Biochemist: This site on a Streptomyces polymerase beta nucleotidyltransferase domain-containing protein mixes acidic side chains with exposed hydrophobic ones. How does an antibody Fv cover the greasy parts while satisfying the charges?

Target: MPYVEQILDQVLTCCSVNLTEVQLHVFGSAIKPDNRQPKDVDILLVYREGNLSLAHDICDRIRSLVTYPPIDILALSLEEERETNFIEGVNAKRFWPSEDAAN

Starting Fv: VH: QVELVQSGAEVKKPGESLKISCKGSGYRFKYYFMGWVRQAPGKGLEWMGEIFPLNSKTEYSPSFQGQVTISADKSISTAYLQWSSLKASDTAMYYCARSDGYDPALDYWGQGTLVTVSS VL: DIALTQPASVSGSPGQSITISCTGTSSDVDLDDSLSWYQQHPGKAPKLMIYEATKRASGVSNRFSGSKSGNTASLTISGLQAEDEADYYCSSYASSLRRYVFGGGTKLTVL

Co-folded model of the target and the binder:
Amino acid sequence: MPYVEQILDQVLTCCSVNLTEVQLHVFGSAIKPDNRQPKDVDILLVYREGNLSLAHDICDRIRSLVTYPPIDILALSLEEERETNFIEGVNAKRFWPSEDAAN
Amino acid sequence: QVELVQSGAEVKKPGESLKISCKGSGYRFKYYFMGWVRQAPGKGLEWMGEIFPLNSKTEYSPSFQGQVTISADKSISTAYLQWSSLKASDTAMYYCARSDGYDPALDYWGQGTLVTVSS
Amino acid sequence: DIALTQPASVSGSPGQSITISCTGTSSDVDLDDSLSWYQQHPGKAPKLMIYEATKRASGVSNRFSGSKSGNTASLTISGLQAEDEADYYCSSYASSLRRYVFGGGTKLTVL
């Protein structure tokens, strides 16, 4: 996933000051092992309760600043994620905050 | 085994410049905020500011804005704290400390760098 | 601006439970869930004990527990031991101000 990792680093670069209130996951075709250059990147943004307006602003910033490949963003609150188990259902992989695993 | 290793103690005179370092290992350095915390002798902890090494974006406490420079070189996993002109009131212990950015808790700390500024 | 107030000192005997408080600026404004607690022994770096107000950091004894209600957070140490003698700091991140704040610290003495 070196190509996808570069796209995700662009997302983190453009939005770092706003990222303290959200988690970001990648899912869909971008996480498939045989898809090295997906046509779009699916992102799940999970936000703390009460931060819907901030979450909306972050999504808009990502869409405006990371224009290729197309970015599809779904936003869920922590409570909505707990209720739906969307992360587990689509096997989403968290890329923000970073996982502690070395290498 | 996340580890933050800071540069050694410094003894300086007022007006001198100084740059101290904090090297992170055992984690993906560029994806974690690195903060700097001051502790004057016998006093409490004061947050000075932080950097996100991926893009070098900094935030400073208002008390330290314009007084210090925070920087990082992600290619060698090192953060820096820098003064252009030290004052006696800069005498303190300085810690680097890491956060994942979502939870602002400072989960790993360097051993500290003692800076002594006296005429 | 948020400020965090802690008692200057607390004391207890071995085996007792003690509680250290951390109070925000206004009783009308709840403390952020991001509140954390740090232990610092003399001459050592601080160590994270509690994050997200109630969660123990990795490797921290279950004798340490955190709670938060309204504008006050508490660190409780049960089964007090001599090695618990240290300074304790609460800290919070005020996301609206982009500021990280420490309390003034509490010296715990084990008698």
């Amino acid at each position: 996933m070196p190509y996808v990792e570069q796209i995700l680093d662009q997302v983190l670069t453009c939005c770092s000051v706003n990222l303290t209130e959200v988690q970001l996951h990648v899912f869909g075709s971008a996480i498939k092992p045989d898809n090295r250059q997906p046509k779009d990147v699916d992102i799940l943004l999970v936000y703390r309760e009460g931060n819907l307006s901030l979450a909306h602003d972050i999504c808009d910033r990502i869409r405006s600043l990371v224009t290729y490949p197309p970015i599809d963003i779904l936003a869920l609150s922590l409570e909505e994620e707990r209720e739906t188990n969307f992360i587990e259902g689509v096997n989403a992989k968290r890329f923000w905050p970073s996982e502690d695993a070395a290498n | 085994q996340v580890e933050l290793v800071q540069s050694g103690a410094e003894v300086k005179k007022p007006g001198e410049s100084l740059k101290i370092s904090c090297k992170g290992s055992g984690y993906r350095f560029k994806y974690y905020f690195m903060g700097w915390v001051r502790q004057a002798p016998g006093k409490g902890l004061e947050w000075m500011g932080e950097i996100f090494p991926l893009n070098s974006k900094t935030e400073y406490s208002p008390s330290f804005q314009g007084q210090v420079t925070i920087s990082a070189d992600k290619s060698i996993s090192t953060a820096y704290l820098q003064w252009s002109s030290l004052k006696a009131s800069d005498t303190a212990m300085y810690y680097c400390a890491r956060s994942d950015g979502y939870d602002p808790a400072l989960d790993y700390w360097g051993q500290g760098t003692l800076v002594t500024v006296s005429s | 601006d948020i400020a965090l107030t802690q008692p200057a000192s607390v004391s207890g005997s071995p085996g007792q439970s003690i509680t250290i408080s951390c109070t925000g600026t206004s009783s009308d404004v709840d403390l952020d869930d991001s509140l954390s607690w740090y232990q610092q022994h003399p001459g050592k770096a601080p160590k994270l004990m509690i994050y997200e107000a109630t969660k123990r950091a990795s490797g921290v004894s279950n004798r340490f527990s955190g709670s938060k209600s309204g504008n006050t957070a508490s660190l409780t140490i049960s089964g007090l031991q001599a090695e618990d003698e240290a300074d304790y700091y609460c800290s919070s991140y005020a996301s609206s101000l982009r500021r990280y704040v420490f309390g003034g610290g509490t010296k715990l003495t084990v008698l």

Structural biologist: The structures and outcomes we discuss are computed predictions, plausible but untested by experiment. Numbering runs sequentially along each chain. Binder residues are labelled heavy or light, and all others are the target's.

Biochemist: Take heavy Y31→L/Y32→H. Heavy Y31 hydrogen-bonds to D9 and lies against L12 and S98. Heavy Y32 bonds to target D100 and the backbone of S98 and E99.

Structural biologist: That is far inferior to the start by the score, with no reliable placement on the target. Losing both tyrosines' hydrogen bonds is a plausible cause.

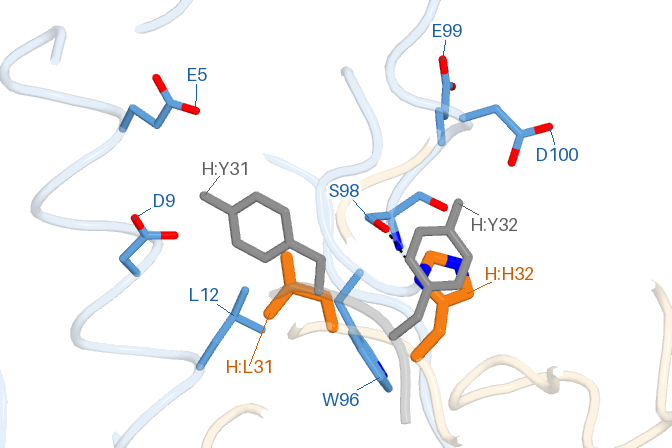
Heavy Y31→L/Y32→H near target D9, L12, S98 and D100, with old side chains gray, new ones orange and target residues blue. Throughout, dashed lines are the polar contacts of just the one model drawn; only those that persist from model to model count as bonds in the text.

Biochemist: What about heavy F33→K/Y102→V? Heavy F33 rests on W96. Heavy Y102 spans E21, V22, Q23, R48 and P97, and its backbone bonds to R48.

Structural biologist: The pair is predicted to be severely damaging, and the binding geometry becomes uncertain. Lysine and valine probably cannot replace two broad aromatic surfaces.

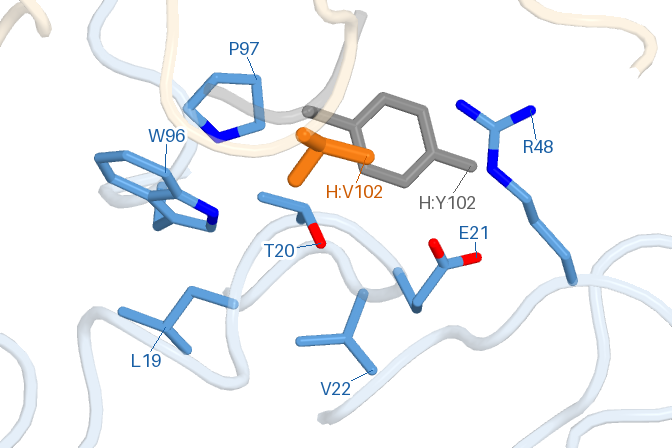
Heavy Y102→V overlaid on the earlier pose, near target V22, R48 and P97.

Biochemist: And heavy G101→R/Y102→V? Beside that same tyrosine, the glycine just grazes L19, T20 and W96.

Structural biologist: It is far inferior to the start by the score. No clear complex emerges, but I suspect arginine crowds the target while valine covers too little.

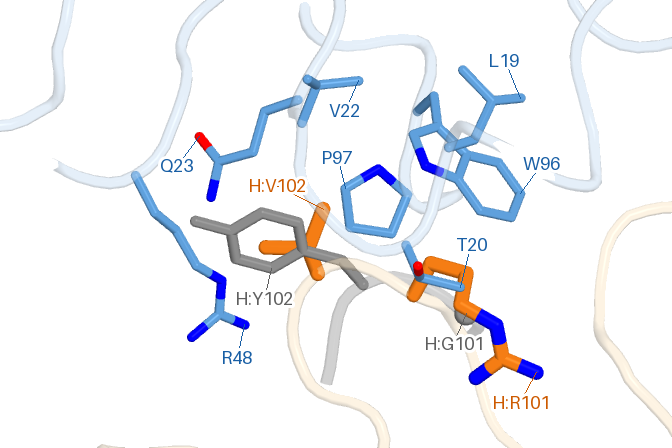
Heavy G101→R/Y102→V overlaid on the earlier pose, near target L19, T20 and W96.

Biochemist: At those same contacts, how does heavy G101→S/Y102→W fare?

Structural biologist: It too is predicted to be very damaging, without a dependable pose. Either the loop needs glycine, or the larger ring fits poorly, or both.

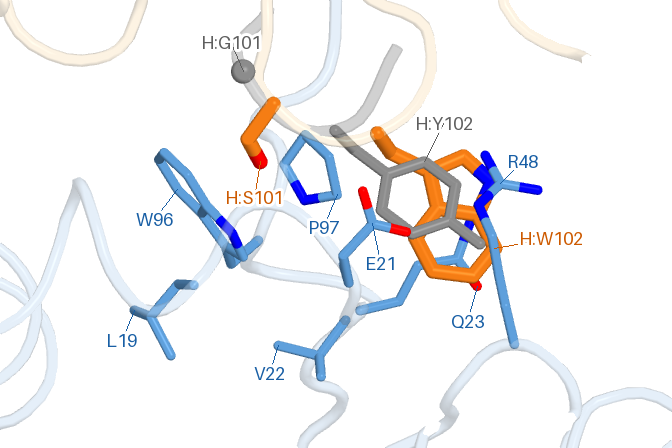
Heavy G101→S/Y102→W near target L19, Q23, R48 and P97.

Biochemist: Consider heavy L54→K/light S95→N. The leucine sits against D9 and L12 on a helix, and the serine brushes E21.

Structural biologist: By the score it is far inferior to the start, and its contacts are unresolved. Lysine may suit the hydrophobic L12 poorly despite the nearby acid, though the light mutation could contribute.

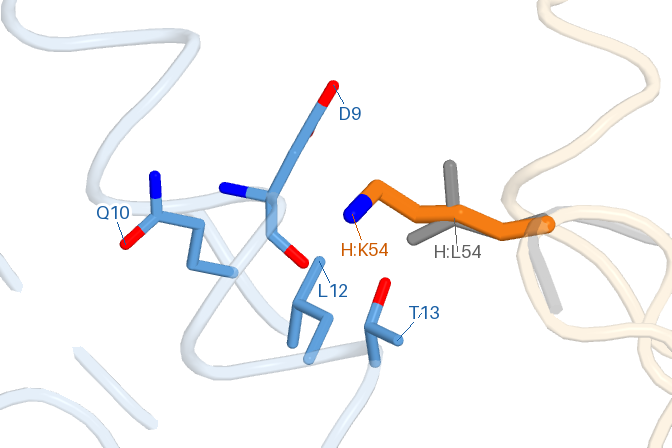
Heavy L54→K overlaid on the earlier pose, near target D9, L12 and T13.

Biochemist: What of heavy F52→W/light S95→R? The phenylalanine, in CDR-H2, contacts S16 and W96, while the serine, in CDR-L3, has only that glancing contact with E21.

Structural biologist: This is superior by the score and becomes the working design. Heavy W52 adds L12 and L19 to its contacts, and light R95 hydrogen-bonds to the T20 backbone, although it approaches the positive R48. Heavy Y102 gains packing against T20, while heavy N55 loses its bond to the T13 backbone. Wider hydrophobic coverage or arginine's reach could explain the gain.

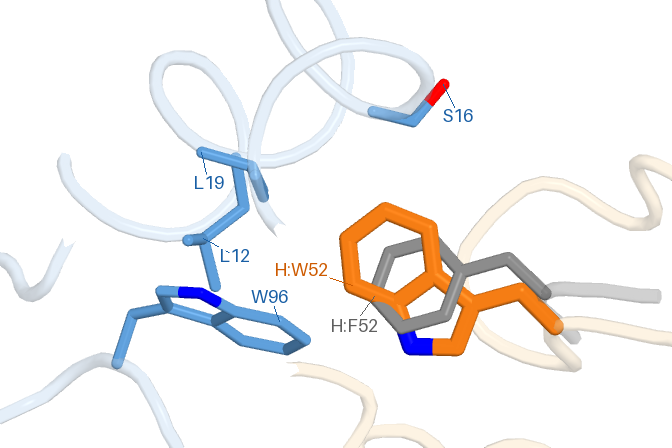
Heavy F52→W near target L12, S16, L19 and W96.

Biochemist: With both carried forward, what does heavy K57→F/L106→F do? The lysine skims V17, and the leucine has no lasting target contact.

Structural biologist: It is inferior by the score, so neither mutation stays. Heavy F57 settles against V17, light D33 gains a salt bridge to R48, and heavy F106 still makes no steady contact. These contacts don't explain the decline.

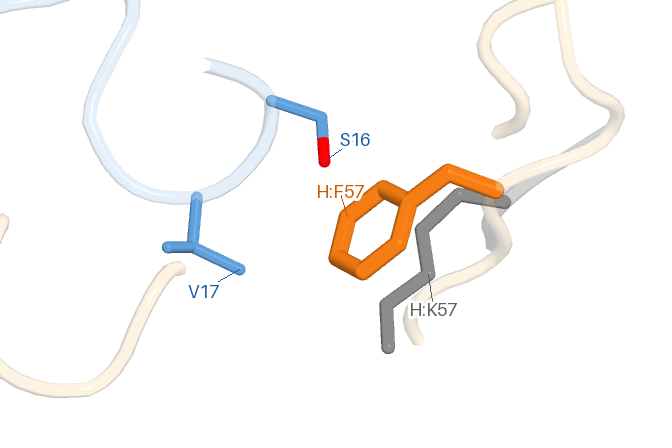
Heavy K57→F near target S16 and V17.

Biochemist: How about heavy Y31→F/Y32→K? Heavy Y31 still bonds to D9, and heavy Y32 to the target loop from S98 to D100.

Structural biologist: That is predicted to be highly damaging, leaving no trustworthy pose. Phenylalanine lacks the hydroxyl for D9, and lysine's charge may be a poor substitute for a ring against that loop, acidic though it is.

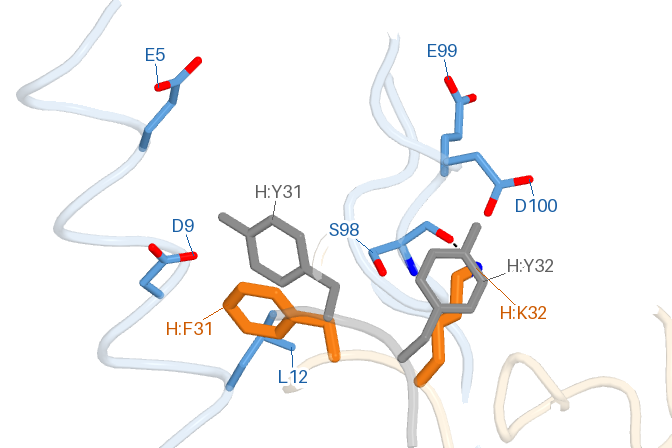
Heavy Y31→F/Y32→K near target D9, S98, E99 and D100.

Biochemist: And heavy D100→L/Y102→N? The aspartate leans on P97, and the tyrosine now covers T20, V22, Q23, R48 and P97.

Structural biologist: By the score, it is far inferior to the working design. The interface is undefined, but both mutations could disturb how CDR-H3 fits around P97.

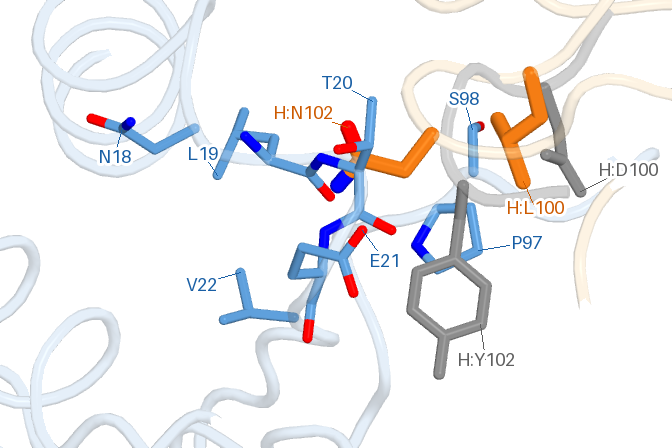
Heavy D100→L/Y102→N overlaid on the earlier pose, near target T20, V22 and P97.

Biochemist: Take heavy G101→I/light R95→K. The glycine lightly touches L19, T20 and W96, and the arginine bonds to the T20 backbone.

Structural biologist: The pair is predicted to be severely damaging, with no settled arrangement. Branched isoleucine may not fit, and lysine may not reproduce arginine's hydrogen bond.

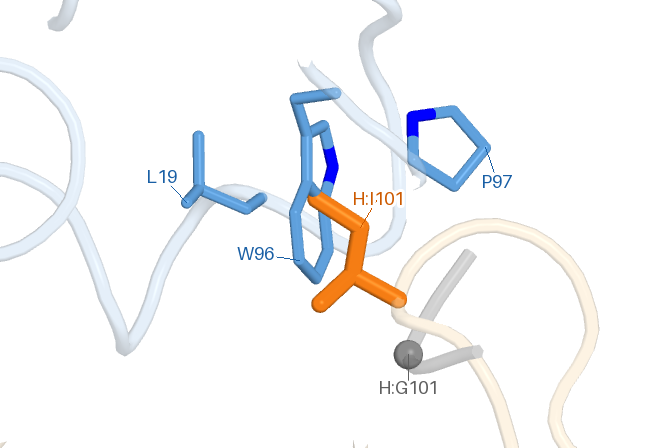
Heavy G101→I overlaid on the earlier pose, near target L19, W96 and P97.

Biochemist: What happens with heavy R98→Q/light Y93→W? The arginine forms a salt bridge with target D100, and the tyrosine just reaches T20.

Structural biologist: The design is far inferior by the score and cannot be placed reliably. The lost charge or the added bulk could be responsible.

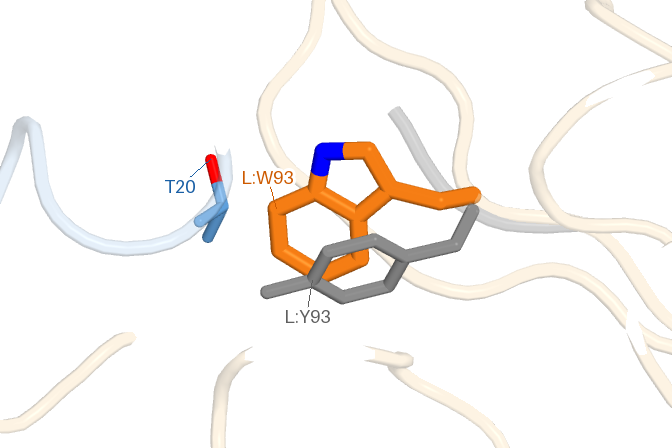
Light Y93→W overlaid on the earlier pose, near target T20.

Biochemist: Consider heavy W52→F/K57→F. The tryptophan covers L12, S16, L19 and W96, while the lysine hardly meets V17.

Structural biologist: This is predicted to be advantageous and becomes the working design, retaining light R95. Heavy F52 contacts L19 and W96, and heavy F57 lies across S16 and V17. Heavy Y32 gains packing against target D100 but loses its bond to the E99 backbone. A ring plausibly covers V17 better than lysine does. Yet heavy F57 also appears in an inferior design, alongside heavy W52 and heavy F106, so either of those may mask or prevent its benefit.

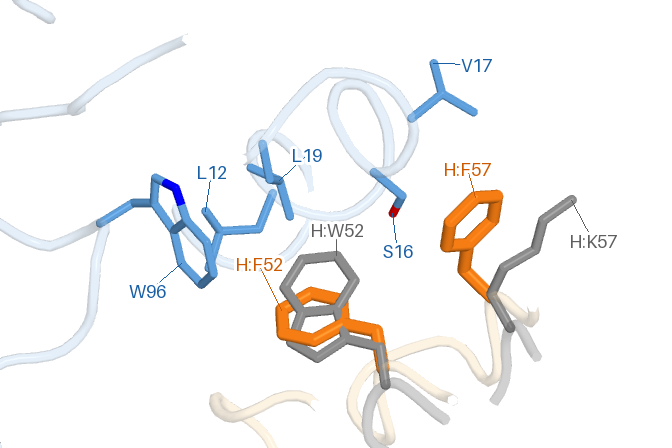
Heavy W52→F/K57→F near target S16, V17, L19 and W96.

Biochemist: From there, what about heavy Y31→K/G101→K? The tyrosine bonds to D9 and touches L12. The glycine now shares a backbone-to-backbone hydrogen bond with T20.

Structural biologist: It is far inferior by the score, with no convincing pose. Extra positive charge apparently cannot make up for altered shape, even on an acidic target.

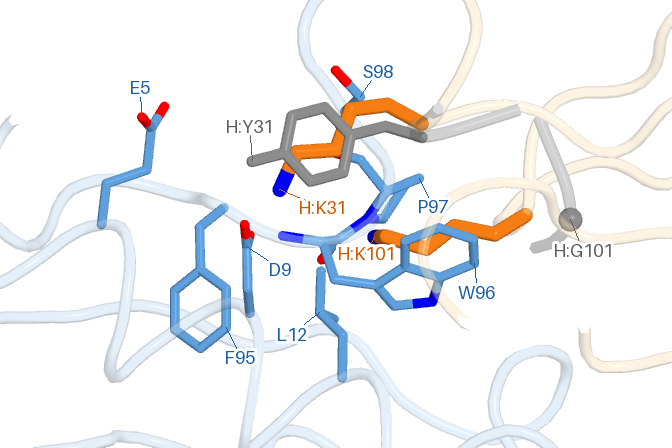
Heavy Y31→K/G101→K overlaid on the earlier pose, near target D9, L12 and W96.

Biochemist: And heavy D100→L/G101→D, where the old residues contact P97 and the T20 backbone respectively?

Structural biologist: That is predicted to be very damaging, and the new contacts are uncertain. The mutations may distort the loop or bury a carboxylate near hydrophobic residues.

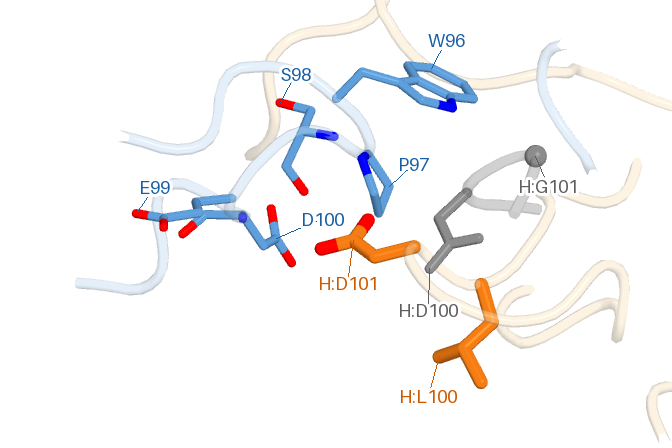
Heavy D100→L/G101→D overlaid on the earlier pose, near target W96, P97 and S98.

Biochemist: How does heavy Y31→F/Y102→T fare? Heavy Y31 bonds to D9, and heavy Y102 now supplements its packing with a hydrogen bond to Q23.

Structural biologist: By the score it is far inferior to the working design, and no firm pose results. Phenylalanine cannot keep the bond to D9, and threonine is probably too short to stand in for tyrosine.

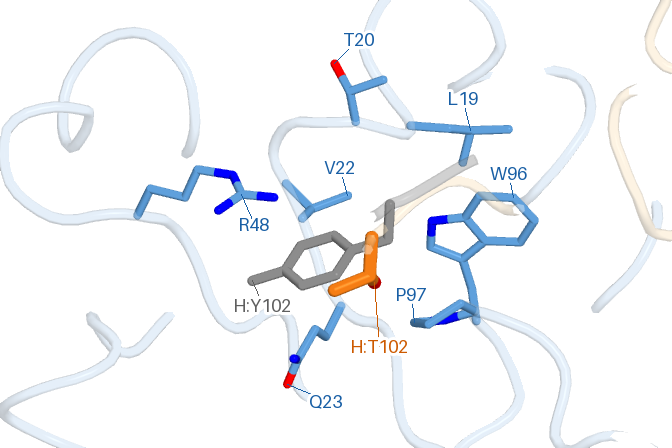
Heavy Y102→T overlaid on the earlier pose, near target V22, Q23, R48 and P97.

Biochemist: Which design is best overall?

Structural biologist: The one that differs from the start by heavy K57→F/light S95→R. It is far superior to the start by the score, and its interface is confidently predicted.

Its sequence: VH: QVELVQSGAEVKKPGESLKISCKGSGYRFKYYFMGWVRQAPGKGLEWMGEIFPLNSFTEYSPSFQGQVTISADKSISTAYLQWSSLKASDTAMYYCARSDGYDPALDYWGQGTLVTVSS VL: DIALTQPASVSGSPGQSITISCTGTSSDVDLDDSLSWYQQHPGKAPKLMIYEATKRASGVSNRFSGSKSGNTASLTISGLQAEDEADYYCSSYARSLRRYVFGGGTKLTVL

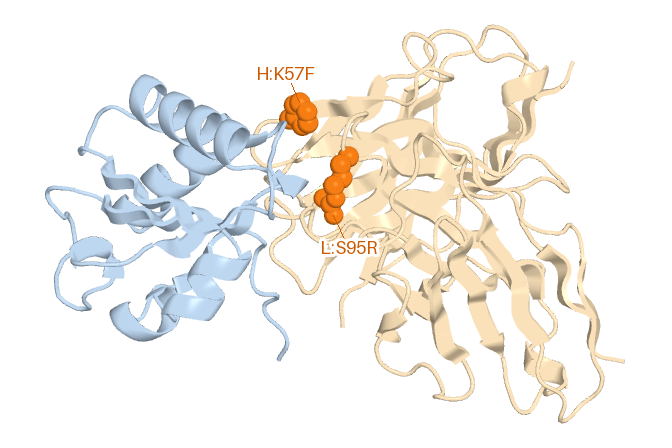
The final complex, with the target pale blue, the binder pale orange, and heavy F57 and light R95 as orange spheres.

Biochemist: So what does this target want from a binder?

Structural biologist: The predictions favor hydrophobic coverage bordered by polar partners. Heavy F33 and heavy F52 cover L19 and W96, heavy L54 meets L12, and heavy F57 covers S16 and V17. Heavy R28 and heavy K30 pair with E5 and D9. Light R95 reaches the T20 backbone and E21, while light D33 pairs with R48.

They also favor tyrosines at heavy 31, 32 and 102, which combine packing with hydrogen bonds, and glycine at heavy 101, whose backbone meets T20. Avoid replacing those four, or trading hydrophobic contacts for lysine merely because the target is acidic. Since the mutations come in pairs, each preference at a single position remains an inference.